Near one edge of this site, at the end of a strand, a glutamate met three consecutive residues of the binder, and a short loop led away from it through a proline. The glutamate belongs to the target, a ChrR-like cupin domain-containing protein from an unclassified member of Candidatus Bathyarchaeota. The binder is a nanobody, numbered here sequentially along its chain rather than by an antibody scheme. The structures were computed, not measured, and each verdict on binding is likewise a calculation, drawn from how a structure prediction model judged the interface.

Target sequence: MFKFLNFKDIEWKDAPRGYYLSNVKQHTLWEDKKTGATLALVKFPKGVADKIHTHPEANQITIGLSGEIEMPNGIVPMLPNMAATASKGGKHGATNFTKDSIVLFFWDGPPKPKVEE

Starting nanobody: QVQLVESGGGVVQPGRSLRLSCAASGSISRIFLMGWYRQAPGKQRELVASIGIRSGVTNYADSVKGRFTISRDNSKNTMYLQMNSLKPEDTAVYYCYAVASLTSDLYDVGPEDYWGQGTQVTVSS

In silico complex, binder last:
Amino acid sequence: MFKFLNFKDIEWKDAPRGYYLSNVKQHTLWEDKKTGATLALVKFPKGVADKIHTHPEANQITIGLSGEIEMPNGIVPMLPNMAATASKGGKHGATNFTKDSIVLFFWDGPPKPKVEE
Amino acid sequence: QVQLVESGGGVVQPGRSLRLSCAASGSISRIFLMGWYRQAPGKQRELVASIGIRSGVTNYADSVKGRFTISRDNSKNTMYLQMNSLKPEDTAVYYCYAVASLTSDLYDVGPEDYWGQGTQVTVSS
């Protein structure tokens, strides 16, 4: 099925709890209920977004759509010509958004984040 | 591989100031984020302030905005938290916090967090 979506018309919902440290909003674009695979837009306010965590049941691919992030090697504007990945069980998080940002997330299974403590 | 040592805690009256310091040592070249958490008795540990190492961008919990200032001296690998206009609800153990990358791979940061031992701040008359 072919659909158009203007991001101005998105109904943003609270992102799942447990590991986010800021007021993160999410919009699910697509979900496969059989596998748990999920495609979502996530809106991050400026600041540290999340605790260090993993997704034990999913690989993660992200594409930055707008905003700015601090990486270990510098400050990176988020443009849709860049992608990041985290393999199943790969630690990620403590992400510092230096501006309000929107990121496209794909998980190839249920995201189900696990905080490492 | 990273060691964090806090100092500057103590007991003060409401309305007074304290300055916390955190010295980082060890394998510090991969640290990209530092900050302060606090934990009051019976409460969960909460983020107070953070600072990006390369960006210098700071962020604060709403409860401390306008009163606390985080800063860093890159030449000394030391982070500070200036706490002004202290209130009884600021009473907590304050922990220095750092995040380092395990690798130099741009797309696989492999972040690890490190914690100091904590320093007690008590605001009471």

The glutamate is Glu70. In the starting model, the backbones of binder residues Ile53, Arg54 and Ser55, all in CDR2, hydrogen-bonded to it. From CDR1, Leu33 lay against target residues Val48, Ala94 and Asn96. From CDR3, Val99 met target Ile52 and Ala94, and Glu112 formed a salt bridge with target Lys91. This design was the first incumbent.

## Variant 1: R54Y

The binder bearing R54Y was predicted to perform about like the incumbent, which was retained. Arg54, in CDR2, had used its backbone to hydrogen-bond to target Glu70 and its side chain to hydrogen-bond to the backbone of target Pro72, while resting on Asn73. Tyr54 kept both bonds and spread over Glu70, Pro72, Asn73 and Gly74. The broad aromatic ring probably made up for the lost positive charge without adding a net benefit.

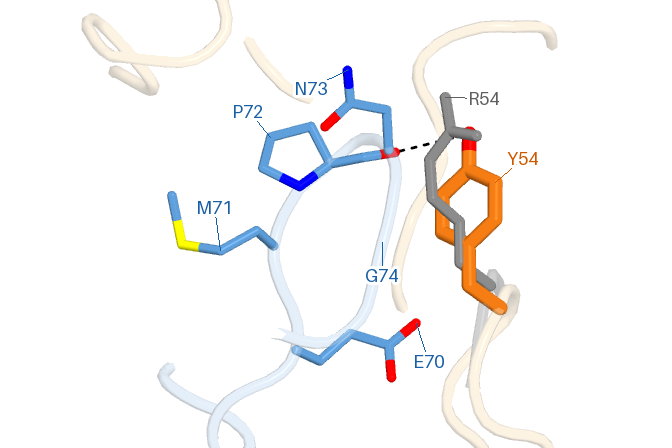
Close-up of R54Y, with the old side chain in gray, the new one in orange and target residues Glu70, Met71, Pro72, Asn73 and Gly74 in blue. In every panel, a dashed line is a polar contact in that particular model; the text goes by what most predictions agree on, which may be fewer bonds.

## Variant 2: F32N

Annotation for F32N: predicted affinity-reducing. The incumbent stayed in place. Phe32, in CDR1, had set its ring against target Pro72. With asparagine there, the model no longer settled on a trustworthy placement, so no new contacts could be read. A likely reason is that a small polar side chain could not replace the ring's nonpolar surface beside the proline.

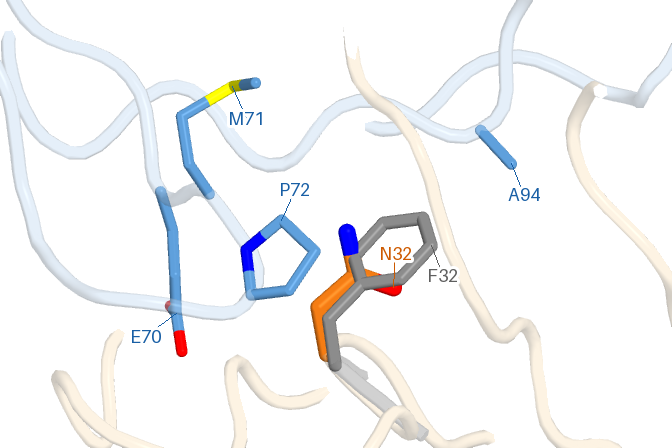
Close-up of F32N beside target residues Glu70, Met71, Pro72 and Ala94.

## Variant 3: S101R

Change: S101R. The predicted effect on the binder's hold on the target was a tighter one, and this variant became the incumbent. Ser101, in CDR3, had touched only target Pro72; Arg101 covered both Met71 and Pro72. Nearby, Arg54 gained contact with Gly74 and Leu106 with Met71, while Pro111 lost its contact with Lys91. The longer side chain probably helped by covering more of the target's surface.

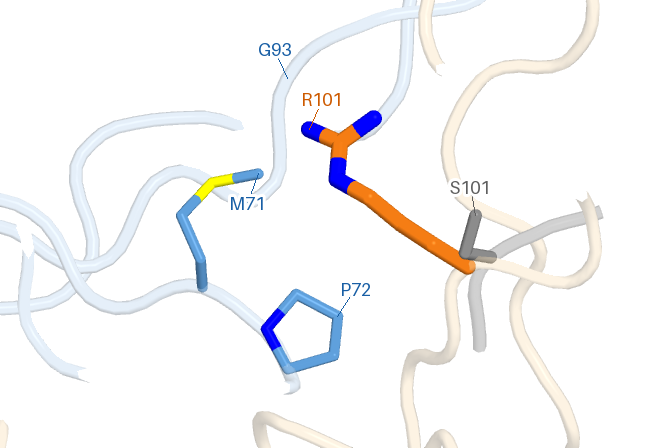
Close-up of S101R beside target residues Met71, Pro72 and Gly93.

## Variant 4: V57I + V99K + V109Y

V57I + V99K + V109Y yielded a binder predicted to grip the target far less firmly than the incumbent, which was kept. Val57, in CDR2, had sat against target Lys46 and Thr98. In CDR3, Val99 had met Ala94, and Val109 had no steady partner. The new model gave no reliable interface. A charged lysine facing Ala94 is a plausible culprit, but the three swaps came together and the blame cannot be divided.

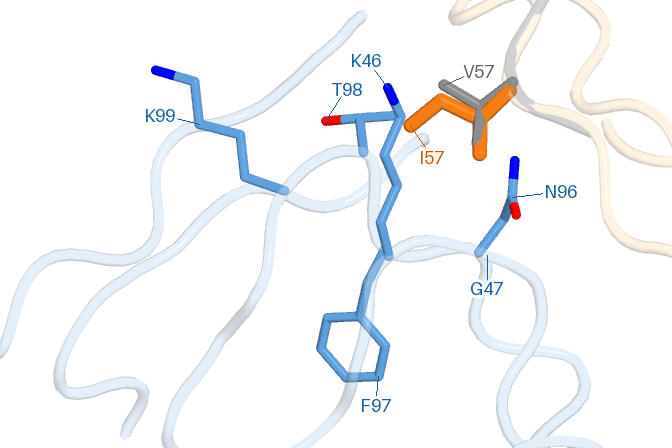
Close-up of V57I, laid onto the earlier design's pose, beside target residues Lys46, Gly47, Asn96, Phe97, Thr98 and Lys99.

## Variant 5: L33I + V57A

The binder bearing L33I + V57A was predicted to underperform the incumbent by a wide margin, and was set aside. Leu33, in CDR1, had nestled against target Val48 and Asn96, while Val57 had covered Lys46 and Thr98. Neither replacement could be placed with confidence. Alanine offers less surface than valine, and isoleucine is shaped differently from leucine, so either swap may have weakened the fit; this variant cannot say which.

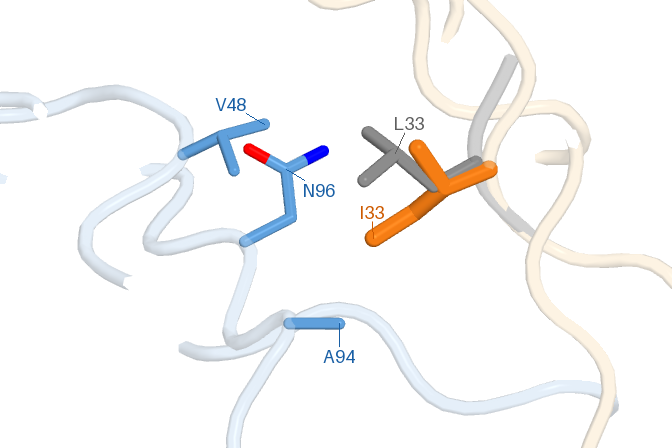
Close-up of L33I beside target residues Val48, Ala94 and Asn96.

## Variant 6: S55H

Annotation for S55H: predicted to be strongly affinity-reducing. The incumbent was unchanged. Ser55, in CDR2, had hydrogen-bonded to target Glu70 through both its backbone and its side chain, and had also touched Ile75 and Thr98. With histidine, the predicted arrangement became unreliable. The larger ring was probably too bulky for a spot that serine filled closely.

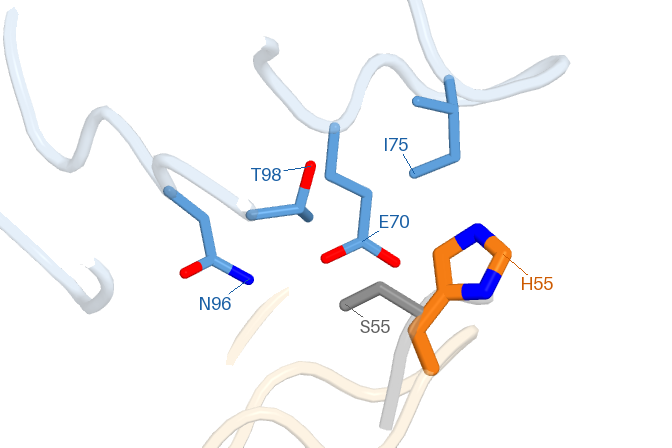
Close-up of S55H beside target residues Glu70, Ile75, Asn96 and Thr98.

## Variant 7: Y97A + Y107K + P111W

Change: Y97A + Y107K + P111W. The predicted effect on the binder's hold on the target was a much looser one, and the incumbent stood. All three positions are in CDR3. Tyr97 had only grazed target Ile52 and Ala94, and Tyr107 had only grazed Ala83, whereas Pro111 had rested firmly on Ile52 and His92. No dependable pose emerged. The bulk of tryptophan may have been hard to accommodate, though the other two swaps could equally have contributed.

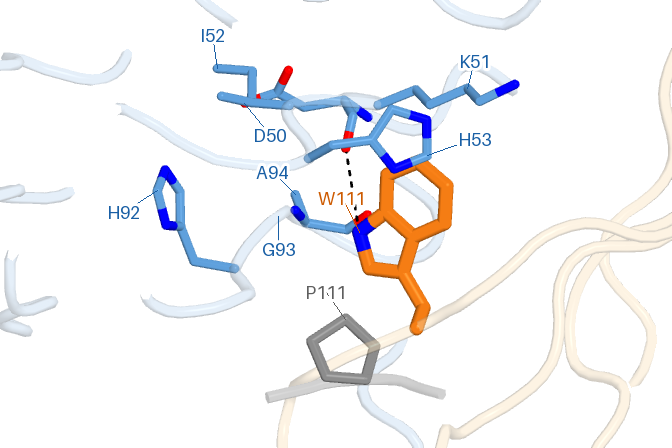
Close-up of P111W beside target residues Asp50, Lys51, Ile52, His53, His92, Gly93 and Ala94.

## Variant 8: G52T

G52T yielded a binder predicted to grip the target far less firmly than the incumbent, which remained. Gly52, in CDR2, had made only slight contact with target Glu70 and Asn96, yet replacing it cost the model its confident interface. Glycine has no side chain, so threonine probably introduced crowding where the two proteins ran close together.

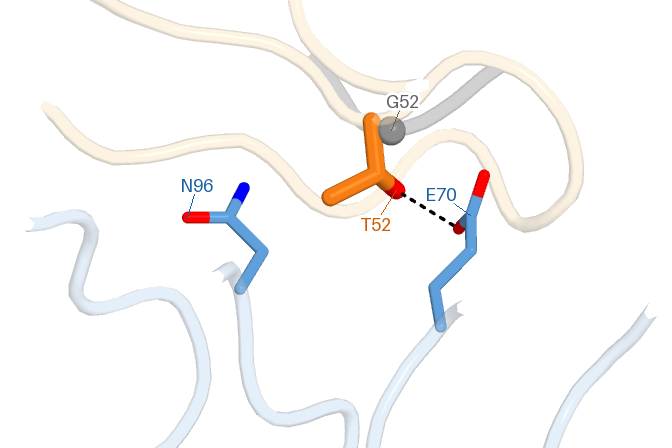
Close-up of G52T beside target residues Glu70 and Asn96.

## Variant 9: L33F

The binder bearing L33F was predicted to fall far short of the incumbent, and was not carried forward. This swap tested Leu33 alone. The leucine had lain against target Val48 and Asn96; with phenylalanine, the model could not place the interface convincingly. The larger, rigid ring probably did not fit the space that leucine had occupied.

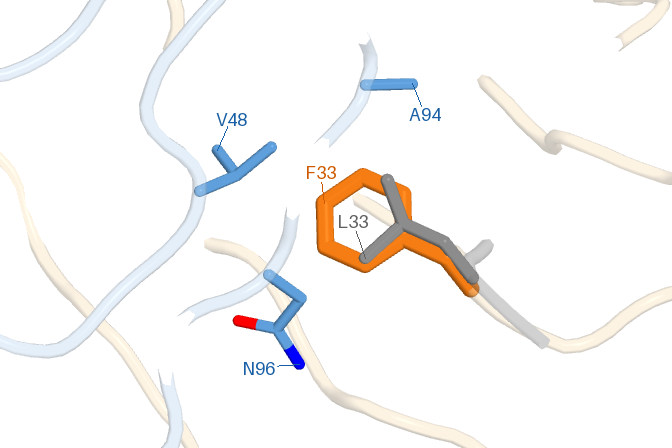
Close-up of L33F beside target residues Val48, Ala94 and Asn96.

## Variant 10: V99I

Annotation for V99I: predicted to be strongly affinity-reducing. The incumbent held its place. Val99, in CDR3, had lain against target Ala94, and no trustworthy contacts remained after the swap. Isoleucine is only one carbon larger and just as nonpolar. Tight space might be the cause, but the contacts alone do not explain so large a predicted drop.

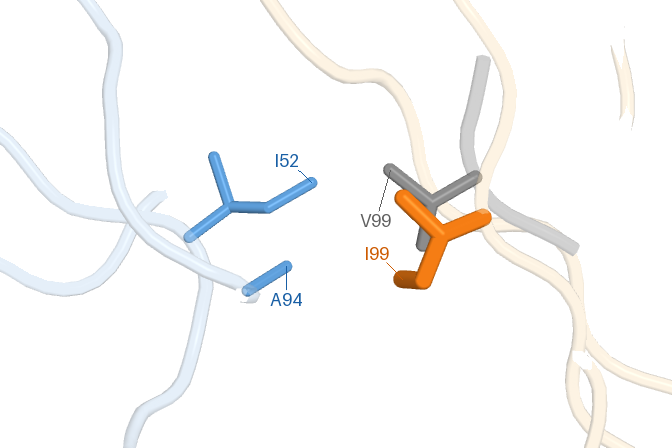
Close-up of V99I beside target residues Ile52 and Ala94.

## Variant 11: R54H

Change: R54H. The predicted effect on the binder's hold on the target was a tighter one, and the variant became the incumbent. His54 kept the backbone hydrogen bond to target Glu70 and the side-chain hydrogen bond to the backbone of Pro72. It also touched Glu70, Pro72, Asn73 and Gly74. Tyrosine had shown the same contacts in an earlier background without a predicted gain, so the contacts do not explain histidine's advantage.

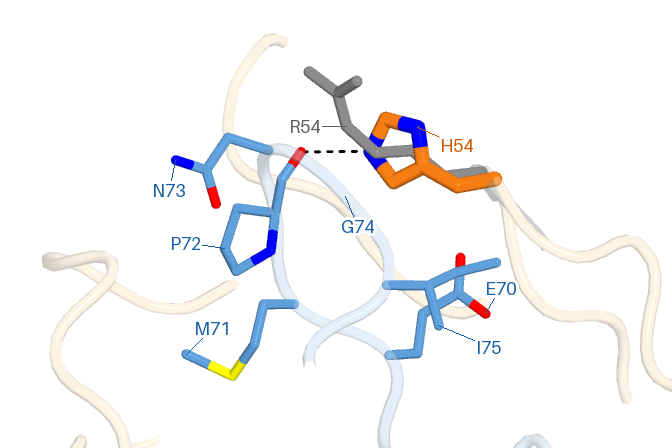
Close-up of R54H beside target residues Glu70, Met71, Pro72, Asn73, Gly74 and Ile75.

## Variant 12: N59L + P111A

N59L + P111A yielded a binder predicted to grip the target more firmly than the incumbent, whose place it took. Asn59, in CDR2, had used its side chain to hydrogen-bond to the backbones of target Leu21 and Val48. Leu59 gave up those bonds and lay against both residues instead, a sensible match of nonpolar surfaces. Pro111 lost its contacts with Ile52 and His92, but Ala111 formed a backbone-to-backbone hydrogen bond with Lys91. Tyr107 and Val109 gained similar bonds with Thr85, and Phe32 reached Ala94, while Arg30 let go of Pro72. The two swaps were not tested separately.

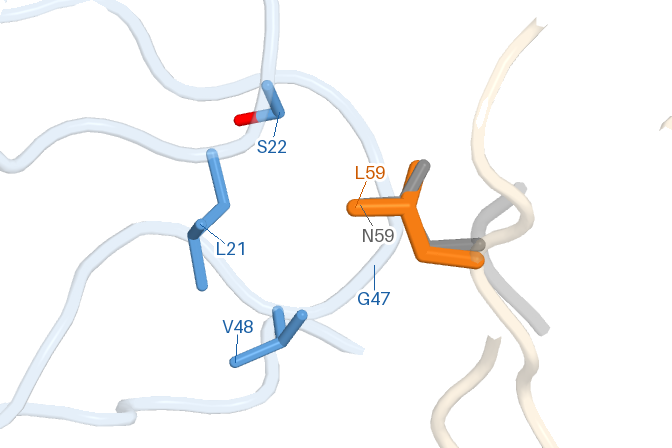
Close-up of N59L beside target residues Leu21, Ser22, Gly47 and Val48.

## Variant 13: F32Y + G110Y

The binder bearing F32Y + G110Y was predicted to perform about like the incumbent, which was retained. Tyr32 kept the ring's contacts with target Glu70, Met71, Pro72 and Ala94, and its side chain added hydrogen bonds to the backbones of Gly93 and Ala94. Tyr110, replacing a glycine that had made only slight contact, touched Ala86 and Gly90 and hydrogen-bonded to Ser87. However, Tyr107 and Val109 lost their backbone bonds with Thr85, and Val109 also left His92. Gains and losses may simply have cancelled.

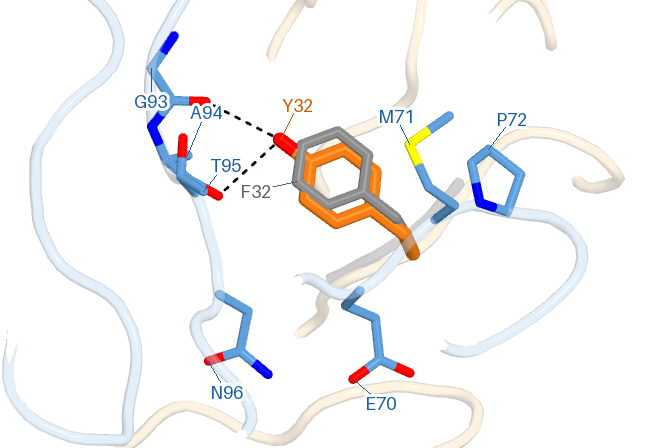
Close-up of F32Y beside target residues Glu70, Met71, Pro72, Gly93, Ala94, Thr95 and Asn96.

## Variant 14: H54K + Y107W

Annotation for H54K + Y107W: predicted to be roughly affinity-neutral. The incumbent was kept. Lys54 preserved the backbone bond to target Glu70 and the contacts with Asn73 and Gly74, adding Pro72. In CDR3, Trp107 exchanged Tyr107's contact with Met82 for one with Ala83, and kept the backbone bond with Thr85. So little changed at the interface that a similar prediction is unsurprising.

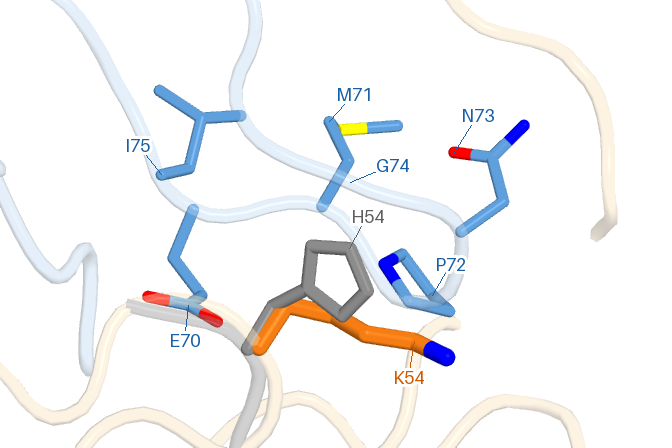
Close-up of H54K beside target residues Glu70, Met71, Pro72, Asn73, Gly74 and Ile75.

## Variant 15: F32Y + Y107G + V109Q

Change: F32Y + Y107G + V109Q. The predicted effect on the binder's hold on the target was a tighter one, and the variant became the incumbent. Tyr32 again added hydrogen bonds to the backbones of target Gly93 and Ala94. Gly107 gave up the side-chain contact with Met82 but kept the backbone bond with Thr85. Gln109 also kept its backbone bond with Thr85, exchanged contact with His92 for contact with Ala84 and Thr85, and stayed against Ala86. Its side chain hydrogen-bonded to Gln60 and Thr62, a plausible source of the gain because polar glutamine suits polar neighbors. Still, the three swaps were never separated.

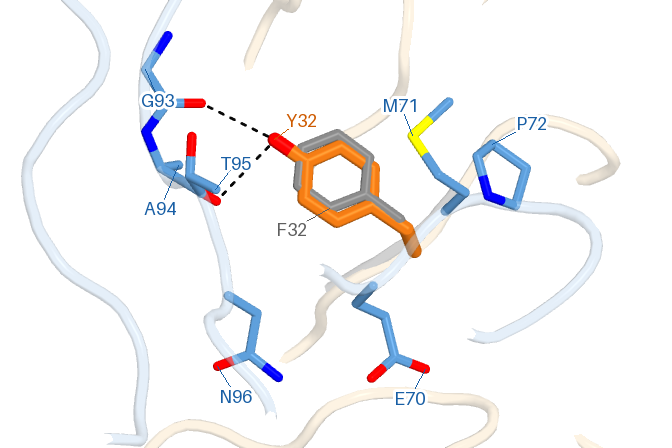
Close-up of F32Y beside target residues Glu70, Met71, Pro72, Gly93, Ala94, Thr95 and Asn96.

## The completed design

The last incumbent was the best design overall, and was predicted to bind far better than the starting nanobody. It carried S101R, R54H, N59L, P111A, F32Y, Y107G and V109Q.

Final nanobody: QVQLVESGGGVVQPGRSLRLSCAASGSISRIYLMGWYRQAPGKQRELVASIGIHSGVTLYADSVKGRFTISRDNSKNTMYLQMNSLKPEDTAVYYCYAVARLTSDLGDQGAEDYWGQGTQVTVSS

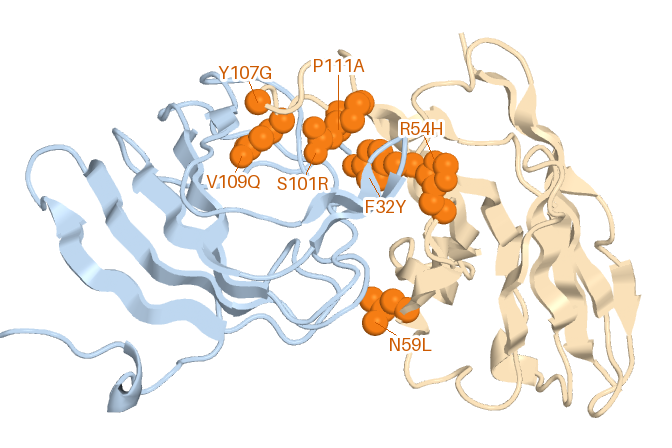
The whole final complex, with the target in pale blue, the binder in pale orange and the side chains that differ from the start shown as orange spheres.

## What this target wants from a binder

The predictions favored a CDR2 that kept its backbone close to target Glu70. Position 55 called for a small serine, and position 52 for glycine; the one larger replacement tried at each was predicted to be far worse. Position 54 was more tolerant: histidine did best, while tyrosine and, alongside another swap, lysine brought no net change.

Close-fitting nonpolar side chains mattered where the binder met Val48, Ile52 and Ala94. Leucine was favored at position 33 and valine at 99, since phenylalanine and isoleucine, respectively, failed there as single swaps. Valine at 57 also looked worth keeping, though its replacements were tested only in company.

Around Met71 and Pro72, the predictions favored an aromatic residue at position 32 and a long arginine at 101. Asparagine at 32 was predicted to weaken binding, whereas tyrosine kept the ring's contacts.

Leucine at 59, alanine at 111, and glycine and glutamine at 107 and 109 all arrived in favorable combinations, so their separate worth is unproven. They suggest nonpolar cover for Leu21 and Val48, backbone pairing with Lys91 and Thr85, and a polar side chain near Gln60 and Thr62. Glu112, never varied, kept its salt bridge with Lys91 and is a sensible residue to preserve. Above all, the predictions warn against adding bulk at the tight positions 33, 52, 55 and 99.